Student: A loop tryptophan sits among aromatic and basic side chains at this site on a DUF1905 domain-containing protein from Saccharomonospora. We start from an antibody Fv.

Target: MITEFDARLWVWDPERRDSWMFATLPEDLAEDIRALAGPRRGFGSSRVRVGIGATRWSTSVFPDRTRGYLLPVKRAVRRAEGLRPGDVATVSLELLEL

Starting Fv: VH: QVQLQQSGADLVRPGASVKLSCTASGFTITSDYIHWVKQRPEQGLEWIGRIDPKYNRPKYAPKFQDKATLTADTSSNTAYLQLSSLTSEDTAVYYCGRFGEDDSWGQGTTLTVSS VL: DIVMTQSQKLMSTSVGDRVSITCKASQIVILLVAWYQQKPGQSPKPLIYLATNRFTGVPDRFTGSGSGTDFTLTINNVQSDDLADYFCLQEYNPLLTFGAGTKLELK

Modelled complex:
């Protein structure tokens, strides 16, 4: 499944510019991923292929109890695409088979 | 090519102070934190603290607040760890490094405190 | 402080085996865990960031998993070159803490 969505970018530690950056997945996409991941222990993340602008990479999306599903945005991607905290990015995301 | 070059091994007496250096090449140290880690022989890694070299602003693990002083000199691209009132418990390898996605470690500096 | 517990201090294995090294956080750290390899006489080498992502140059046989409090580093098809200590690190709290380490030795 390949999907596209807009997401606001944010950083884990806003006191430091180069902290870990994330995008929060839309709730409906998060629900679909939860259904594939199942309810059992030991499985908390899902592998994805991601695109922003001209950049493509693979990573994992993670469940968080208060924020939903989180997509990490690599520093190399941030630099290549000129992304800053608070920006809204158009994200393409493909779930990779387990 | 990113490197963190640390000062050479040192042998010091109890009660003295020592200042260890960590010089970056391939990046500017003001780009993020520089961290310091202690490893005693055959023991695990202990985080000492980190410094924000841009503002010369340190943060320490509670255990090291009265032992360590972190500073940085942006003109020489160098971070420093000063250890005071040395005892045999300070005998260790000391690493400087960056964490997170740009994770990189210096080669370590061996400090020996000997009576 | 967040305590990172590696309950296994020493593991013995054979070439070709699959080994799982565990790390448990004393509170939720979400995905903010890294894994390191340290060979005798060397500085630590980064393996995994954000619980599951390999650093550049890390072989595919190293995989990270987990979230929340329970994290695992899995080494598939163990090689003789994998003789090392393995440490987890939490980056959730600015006061960074390491696990005590797991030594992997080959039979």
């Amino acid at each position: 499944m390949i999907t596209e969505f807009d997401a606001r970018l944010w950083v884990w530690d806003p006191e430091r510019r180069d902290s870990w950056m994330f995008a929060t997945l839309p709730e409906d996409l998060a629900e679909d991923i939860r259904a594939l991941a199942g309810p059992r222990r030991g499985f908390g993340s899902s592998r994805v292929r991601v695109g922003i602008g001209a950049t493509r990479w693979s990573t994992s999306v993670f469940p968080d109890r208060t924020r939903g599903y989180l997509l990490p945005v690599k520093r190399a991607v941030r630099r290549a695409e000129g992304l800053r905290p608070g920006d809204v990015a158009t994200v393409s995301l493909e779930l990779l088979e387990l | 090519q990113v490197q963190l070059q640390q000062s050479g091994a040192d042998l010091v007496r109890p009660g003295a102070s020592v200042k260890l250096s960590c010089t970056a090449s391939g990046f500017t140290i003001t780009s993020d934190y520089i961290h310091w880690v202690k490893q005693r022989p055959e023991q695990g890694l202990e985080w000492i603290g980190r410094i924000d070299p841009k503002y010369n602003r340190p943060k320490y693990a509670p255990k090291f607040q009265d032992k360590a002083t972190l500073t940085a000199d942006t003109s020489s691209n160098t971070a420093y760890l000063q250890l005071s009132s040395l005892t045999s418990e300070d005998t260790a390898v000391y690493y400087c490094g960056r964490f997170g996605e740009d994770d990189s470690w210096g080669q370590g500096t061996t400090l020996t405190v000997s009576s | 402080d967040i305590v990172m517990t590696q309950s296994q201090k020493l593991m013995s294995t054979s070439v070709g085996d699959r080994v799982s090294i565990t790390c448990k956080a004393s509170q939720i750290v979400i995905l903010l865990v890294a894994w390191y390899q340290q060979k005798p006489g060397q500085s630590p080498k980064p393996l995994i960031y954000l619980a599951t992502n390999r650093f550049t140059g890390v072989p595919d046989r190293f995989t990270g998993s987990g979230s929340g409090t329970d994290f695992t580093l899995t080494i598939n098809n163990v090689q003789s070159d994998d003789l090392a200590d393995y440490f987890c690190l939490q980056e959730y709290n600015p006061l960074l803490t390491f696990g005590a380490g797991t030594k992997l030795e080959l039979k």

How does the Fv meet that tryptophan?

Tutor: It is the target's Trp20, contacted by LC Leu32, LC Tyr49, LC Leu50 and HC Glu101. Antibody residues carry HC or LC, for heavy or light chain, and are numbered sequentially along each; unlabelled residues are the target's. All structures and binding outcomes here are computed, not measured.

Student: What happens with HC Asp32Ser/LC Leu50Val?

Tutor: It ranks worse than the start. HC Asp32, in CDR-H1, forms a salt bridge with Arg75, and LC Leu50, in CDR-L2, lies against Trp20 and Pro72. Shorter side chains might lose both contacts, but no reliable pose emerges to check.

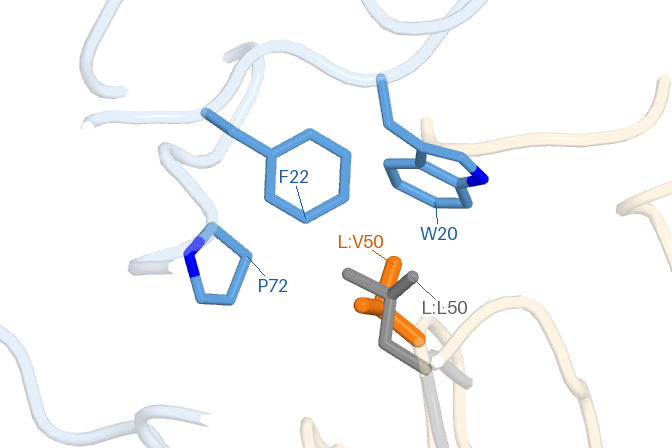
LC Leu50Val near Trp20, Phe22 and Pro72, with the old side chain gray, the new orange and target residues blue. Only one of the repeated predictions is pictured each time, with dashes for its possible hydrogen bonds; the text goes by what most predictions agree on, which may be fewer bonds.

Student: And HC Asp32Tyr/LC Tyr49Glu?

Tutor: Predicted affinity holds about steady. HC Tyr32 only grazes Arg75 and Arg79, while LC Glu49, in the framework, still meets Trp20. Losing the salt bridge may be offset by removing an acid near Asp18.

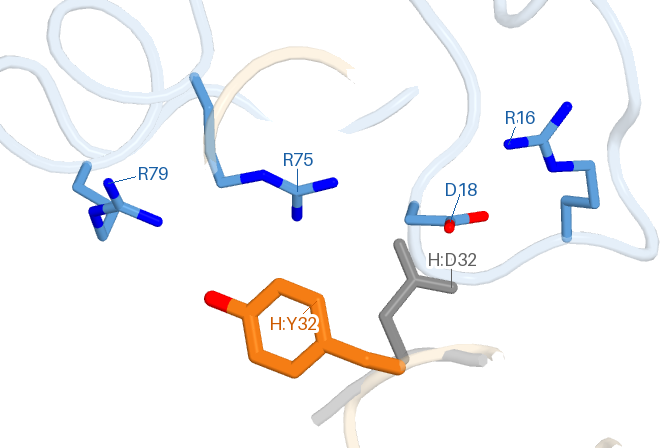
HC Asp32Tyr with Arg16, Asp18, Arg75 and Arg79.

Student: What about HC Asp32Tyr/LC Leu31Tyr?

Tutor: This design underperforms in silico. Its placement is uncertain, but LC Leu31, in CDR-L1, originally rests against Phe22 and Phe62. A tyrosine may crowd them, though neither edit is tested alone.

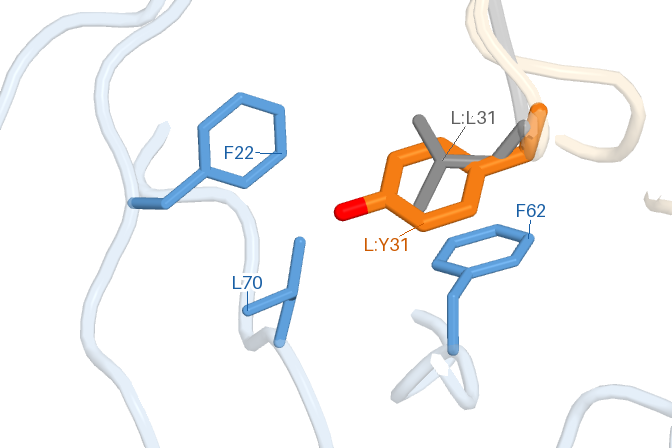
LC Leu31Tyr with Phe22, Phe62 and Leu70.

Student: Suppose we take HC Gly100Phe/LC Thr52Tyr.

Tutor: The ranking hardly moves. In CDR-H3, HC Phe100 covers Arg16, Asp18 and Trp20, where glycine merely brushed Trp20. LC residue 52 trades its Ser60 hydrogen bond and Phe62 contact for Phe43 and Ser45, and LC Asn53 loses its bond to Arg47. Gains and losses may cancel.

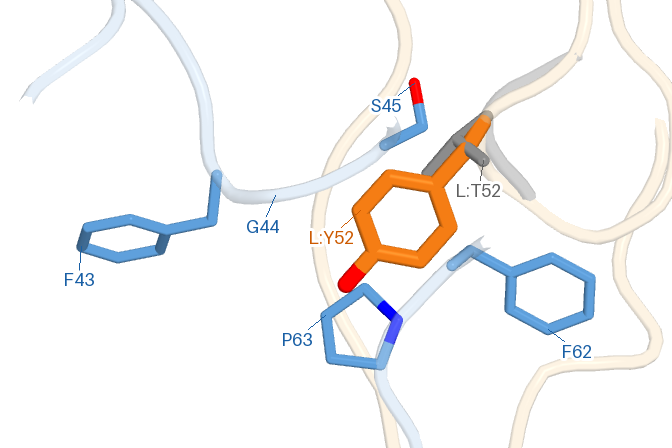
LC Thr52Tyr with Phe43, Ser45 and Phe62, the old binder overlaid on the new pose.

Student: How does HC Ser31Leu/HC Gly100Arg fare?

Tutor: It ranks about level with the start. HC residue 31, previously without a steady contact, hydrogen-bonds through its backbone to Arg75. HC Arg100 reaches Trp20 and bonds to the Asp18 backbone. The contacts don't explain why this brings no gain.

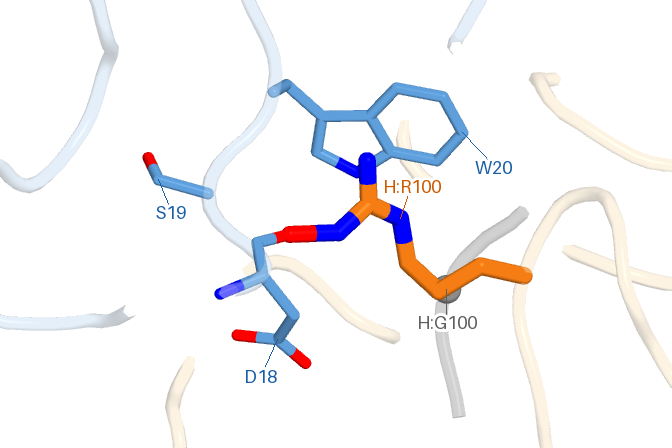
HC Gly100Arg with Asp18, Ser19 and Trp20.

Student: And HC Asp32Tyr/LC Tyr92Trp?

Tutor: Predicted affinity falls. LC Tyr92, in CDR-L3, leans on Trp12 and bonds to it through its own backbone. A larger ring might disturb that, on top of the lost Arg75 bridge, but the pose is too uncertain to tell.

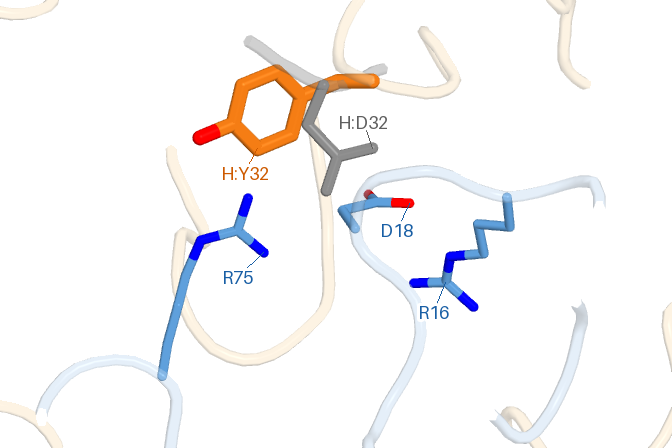
HC Asp32Tyr with Arg16, Asp18 and Arg75.

Student: What does LC Glu91Asp do?

Tutor: The modelled interface is about as good as before. The glutamate skims Trp12 and Trp20, whereas aspartate makes a salt bridge and a backbone hydrogen bond with Arg16. Such pairing on a loop may barely repay the cost of displacing water.

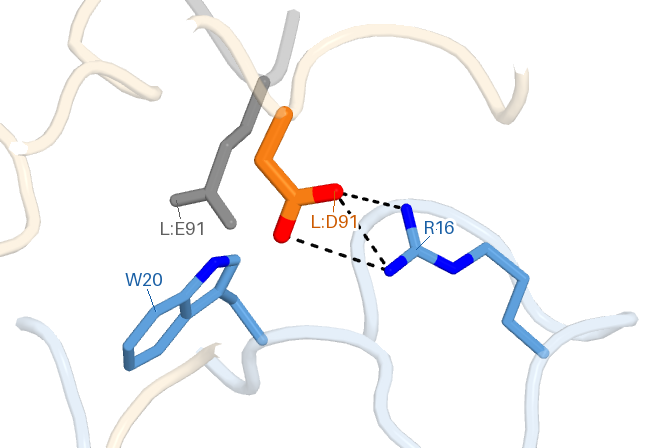
LC Glu91Asp with Arg16 and Trp20.

Student: What about HC Gly100Leu/LC Leu32Phe?

Tutor: The modelled interface improves, making this the best design so far, and both edits carry forward. LC Phe32 keeps Trp12 and Trp20 and adds Phe22, plausibly filling that aromatic cluster more fully. HC Leu100 settles against Asp18, and HC Glu101 gains a salt bridge with Arg75. Either edit could be responsible.

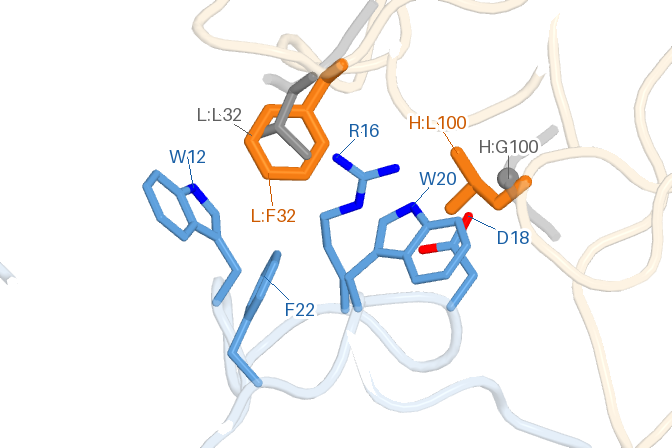
LC Leu32Phe and HC Gly100Leu with Trp12, Arg16, Asp18, Trp20 and Phe22.

Student: From there, LC Glu91Trp/LC Tyr92Val?

Tutor: It ranks worse than the best design so far. LC Trp91 adds contact with Trp20, but LC Val92 gives up the tyrosine's Trp12 contact and backbone bond to Arg16. HC Glu101 also loses its Arg75 bridge. Those losses seem to outweigh the new ring.

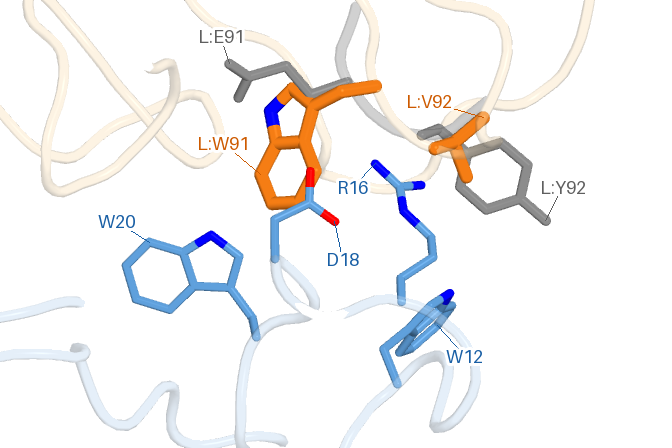
LC Glu91Trp and LC Tyr92Val with Trp12, Arg16, Asp18 and Trp20.

Student: And HC Glu101Asp/LC Leu31Gln?

Tutor: This outperforms the best design so far in silico, so both edits stay. HC Asp101 retains the Trp20, Lys74 and Arg75 contacts, salt bridge included, and LC Gln31 still meets Phe62. HC Phe99 gains a backbone bond to Arg75, and HC Tyr33 reaches Arg17. The shorter acid may draw CDR-H3 closer, but the largely unchanged contacts leave the cause open.

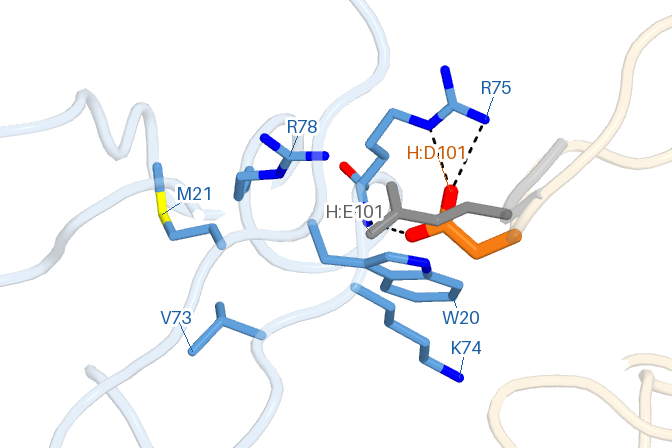
HC Glu101Asp with Trp20, Lys74, Arg75 and Arg78.

Student: How about HC Phe99Tyr/LC Phe32Glu?

Tutor: Predicted affinity falls sharply, and no dependable pose remains. HC Phe99 bonds through its backbone, which tyrosine could also do. I suspect LC Glu32 more, since it replaces the ring among Trp12, Trp20 and Phe22 with a charge that is costly to bury.

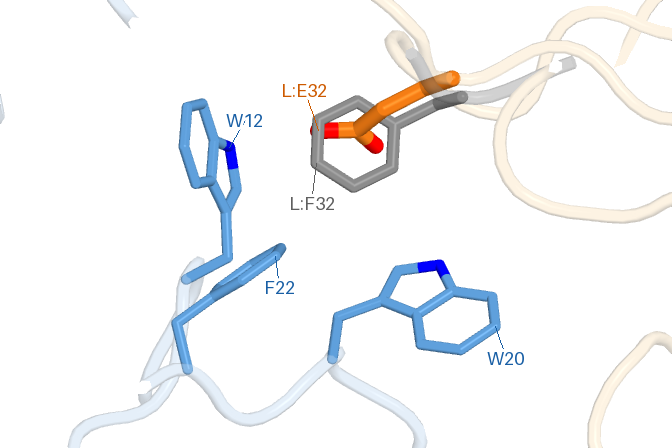
LC Phe32Glu with Trp12, Trp20 and Phe22, the variant overlaid on the earlier design's pose.

Student: What comes of HC Leu100Asp/LC Gln31Met?

Tutor: The modelled interface deteriorates. LC Met31 extends from Phe62 to Phe22 and Leu70, but HC residue 100 leaves Asp18 and Trp20 to pair with Arg75. HC Asp101 and HC Asp102 lose their own bridges to that arginine, suggesting the acids compete.

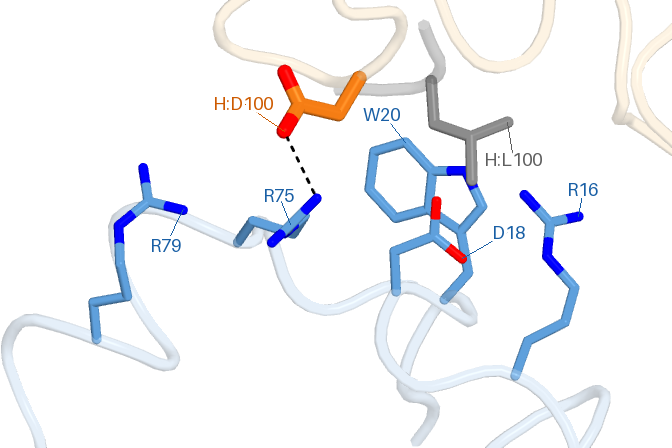
HC Leu100Asp with Asp18, Trp20, Arg75 and Arg79.

Student: And LC Tyr49Arg?

Tutor: It ranks far worse. Arginine preserves the Trp20 contact but puts positive charge beside Lys74. Repulsion is the likely cause, consistent with glutamate being tolerated here in an earlier pair.

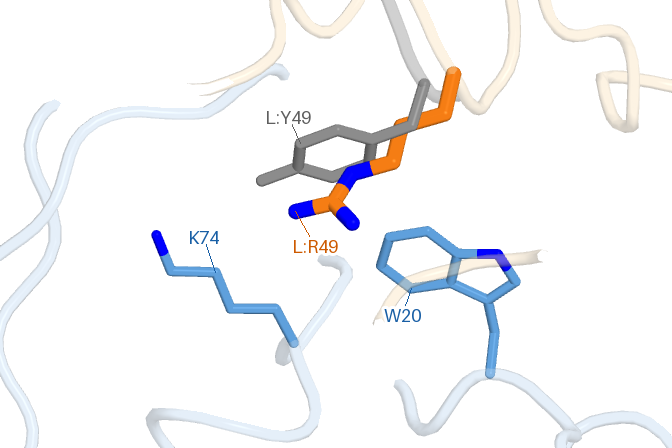
LC Tyr49Arg with Trp20 and Lys74.

Student: What about HC Leu100Met/LC Asn53Arg?

Tutor: The design underperforms badly in silico, with no trustworthy placement. HC Leu100 contacts Asp18 and Trp20, and methionine is a fairly mild replacement. LC Asn53 hydrogen-bonds to Thr59 near Arg47, so an arginine there may be repelled, though the pair can't be separated.

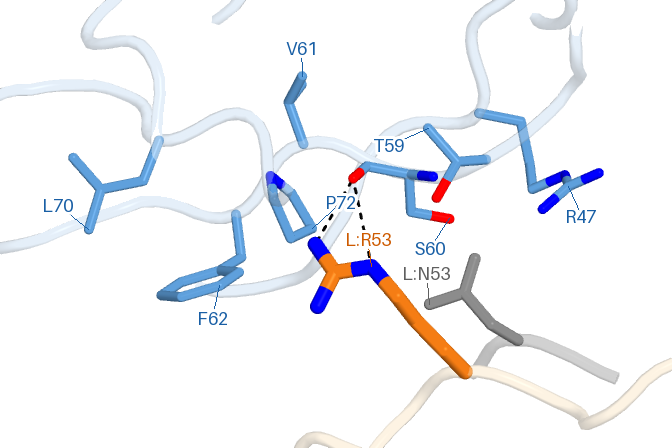
LC Asn53Arg with Arg47, Thr59, Ser60 and Phe62.

Student: Suppose we take HC Tyr33Leu/LC Glu91Val.

Tutor: Predicted affinity falls. HC Leu33 keeps Asp18 but loses the tyrosine's packing and hydrogen bond with Arg17. LC residue 91, formerly just brushing Arg16, gains a backbone bond to it, while LC Tyr92 leaves Trp12. The grip on this loop seems looser overall.

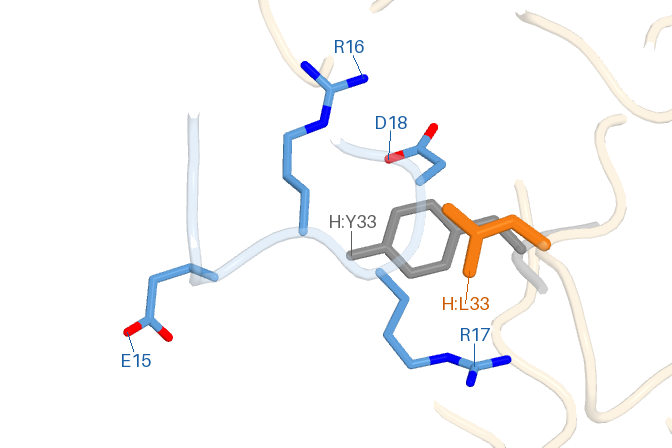
HC Tyr33Leu with Glu15, Arg16, Arg17 and Asp18.

Student: What does LC Asn53Asp do?

Tutor: It ranks better and becomes the best design so far. Aspartate keeps the Thr59 hydrogen bond, packs against that residue and adds a salt bridge with Arg47. This lone edit barely changes shape, so complementary charge probably explains the gain.

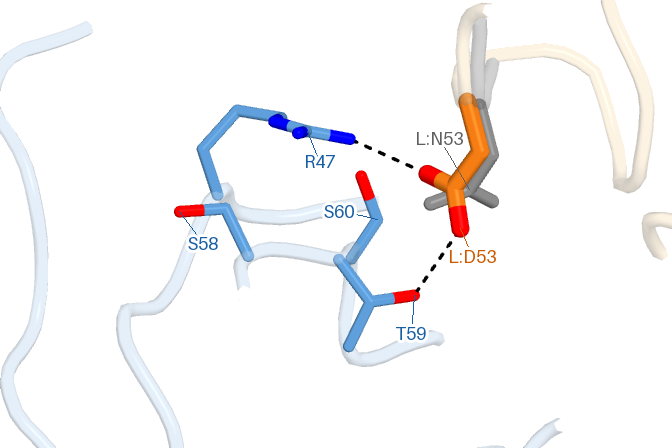
LC Asn53Asp with Arg47, Ser58, Thr59 and Ser60.

Student: And HC Asp102Glu/LC Thr52Ser?

Tutor: Predicted affinity is essentially unchanged, and neither edit is kept. HC Glu102 retains the Arg79 bridge and still touches Arg75, but without bridging to it. LC Ser52 bonds to Ser60 and drops the threonine's bonds to Arg47. Both positions appear to tolerate close relatives.

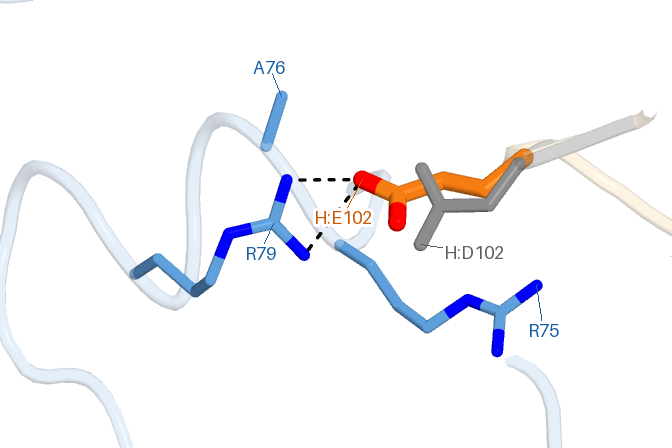
HC Asp102Glu with Arg75, Ala76 and Arg79.

Student: How does HC Asp52Tyr/LC Phe32Ser fare?

Tutor: The modelled interface deteriorates severely, leaving the pose unresolved. The edits remove a CDR-H2 salt bridge with Arg17 and the ring among Trp12, Trp20 and Phe22. Either loss could matter.

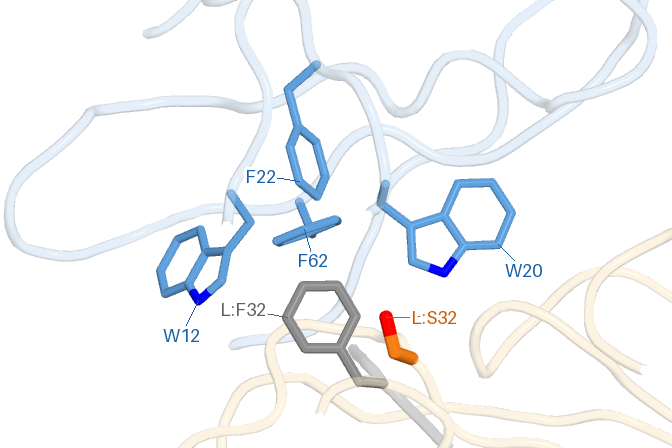
LC Phe32Ser with Trp12, Trp20, Phe22 and Phe62.

Student: Which design is best overall?

Tutor: The one carrying HC Gly100Leu/HC Glu101Asp/LC Leu31Gln/LC Leu32Phe/LC Asn53Asp. It ranks far better than the start, and its interface is confidently predicted.

Final Fv: VH: QVQLQQSGADLVRPGASVKLSCTASGFTITSDYIHWVKQRPEQGLEWIGRIDPKYNRPKYAPKFQDKATLTADTSSNTAYLQLSSLTSEDTAVYYCGRFLDDDSWGQGTTLTVSS VL: DIVMTQSQKLMSTSVGDRVSITCKASQIVIQFVAWYQQKPGQSPKPLIYLATDRFTGVPDRFTGSGSGTDFTLTINNVQSDDLADYFCLQEYNPLLTFGAGTKLELK

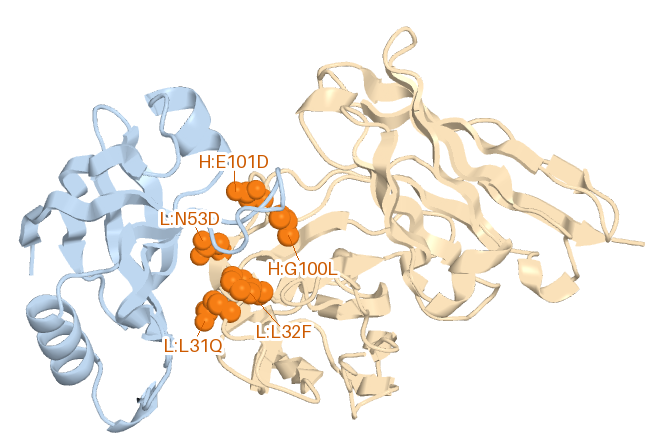
The whole final complex, with the target pale blue, the binder pale orange and side chains that differ from the start as orange spheres.

Student: So what does this target want from a binder?

Tutor: The predictions favor a hydrophobic core bordered by well-placed acids. The core has phenylalanine at LC 32 among Trp12, Trp20 and Phe22, leucines at LC 50 and HC 100 against Trp20, and tyrosines at LC 92 and HC 33 against Trp12 and Arg17.

Around it, they favor aspartate at LC 53 for Arg47, the only gain traced to a single edit. Acids at HC 101 and HC 102 serve Arg75 and Arg79, and one at HC 52 serves Arg17.

They disfavor positive charge at LC 49, beside Lys74. Less certainly, since these edits come in pairs, they disfavor arginine at LC 53, small polar or charged residues at LC 32, and an extra acid at HC 100 competing for Arg75.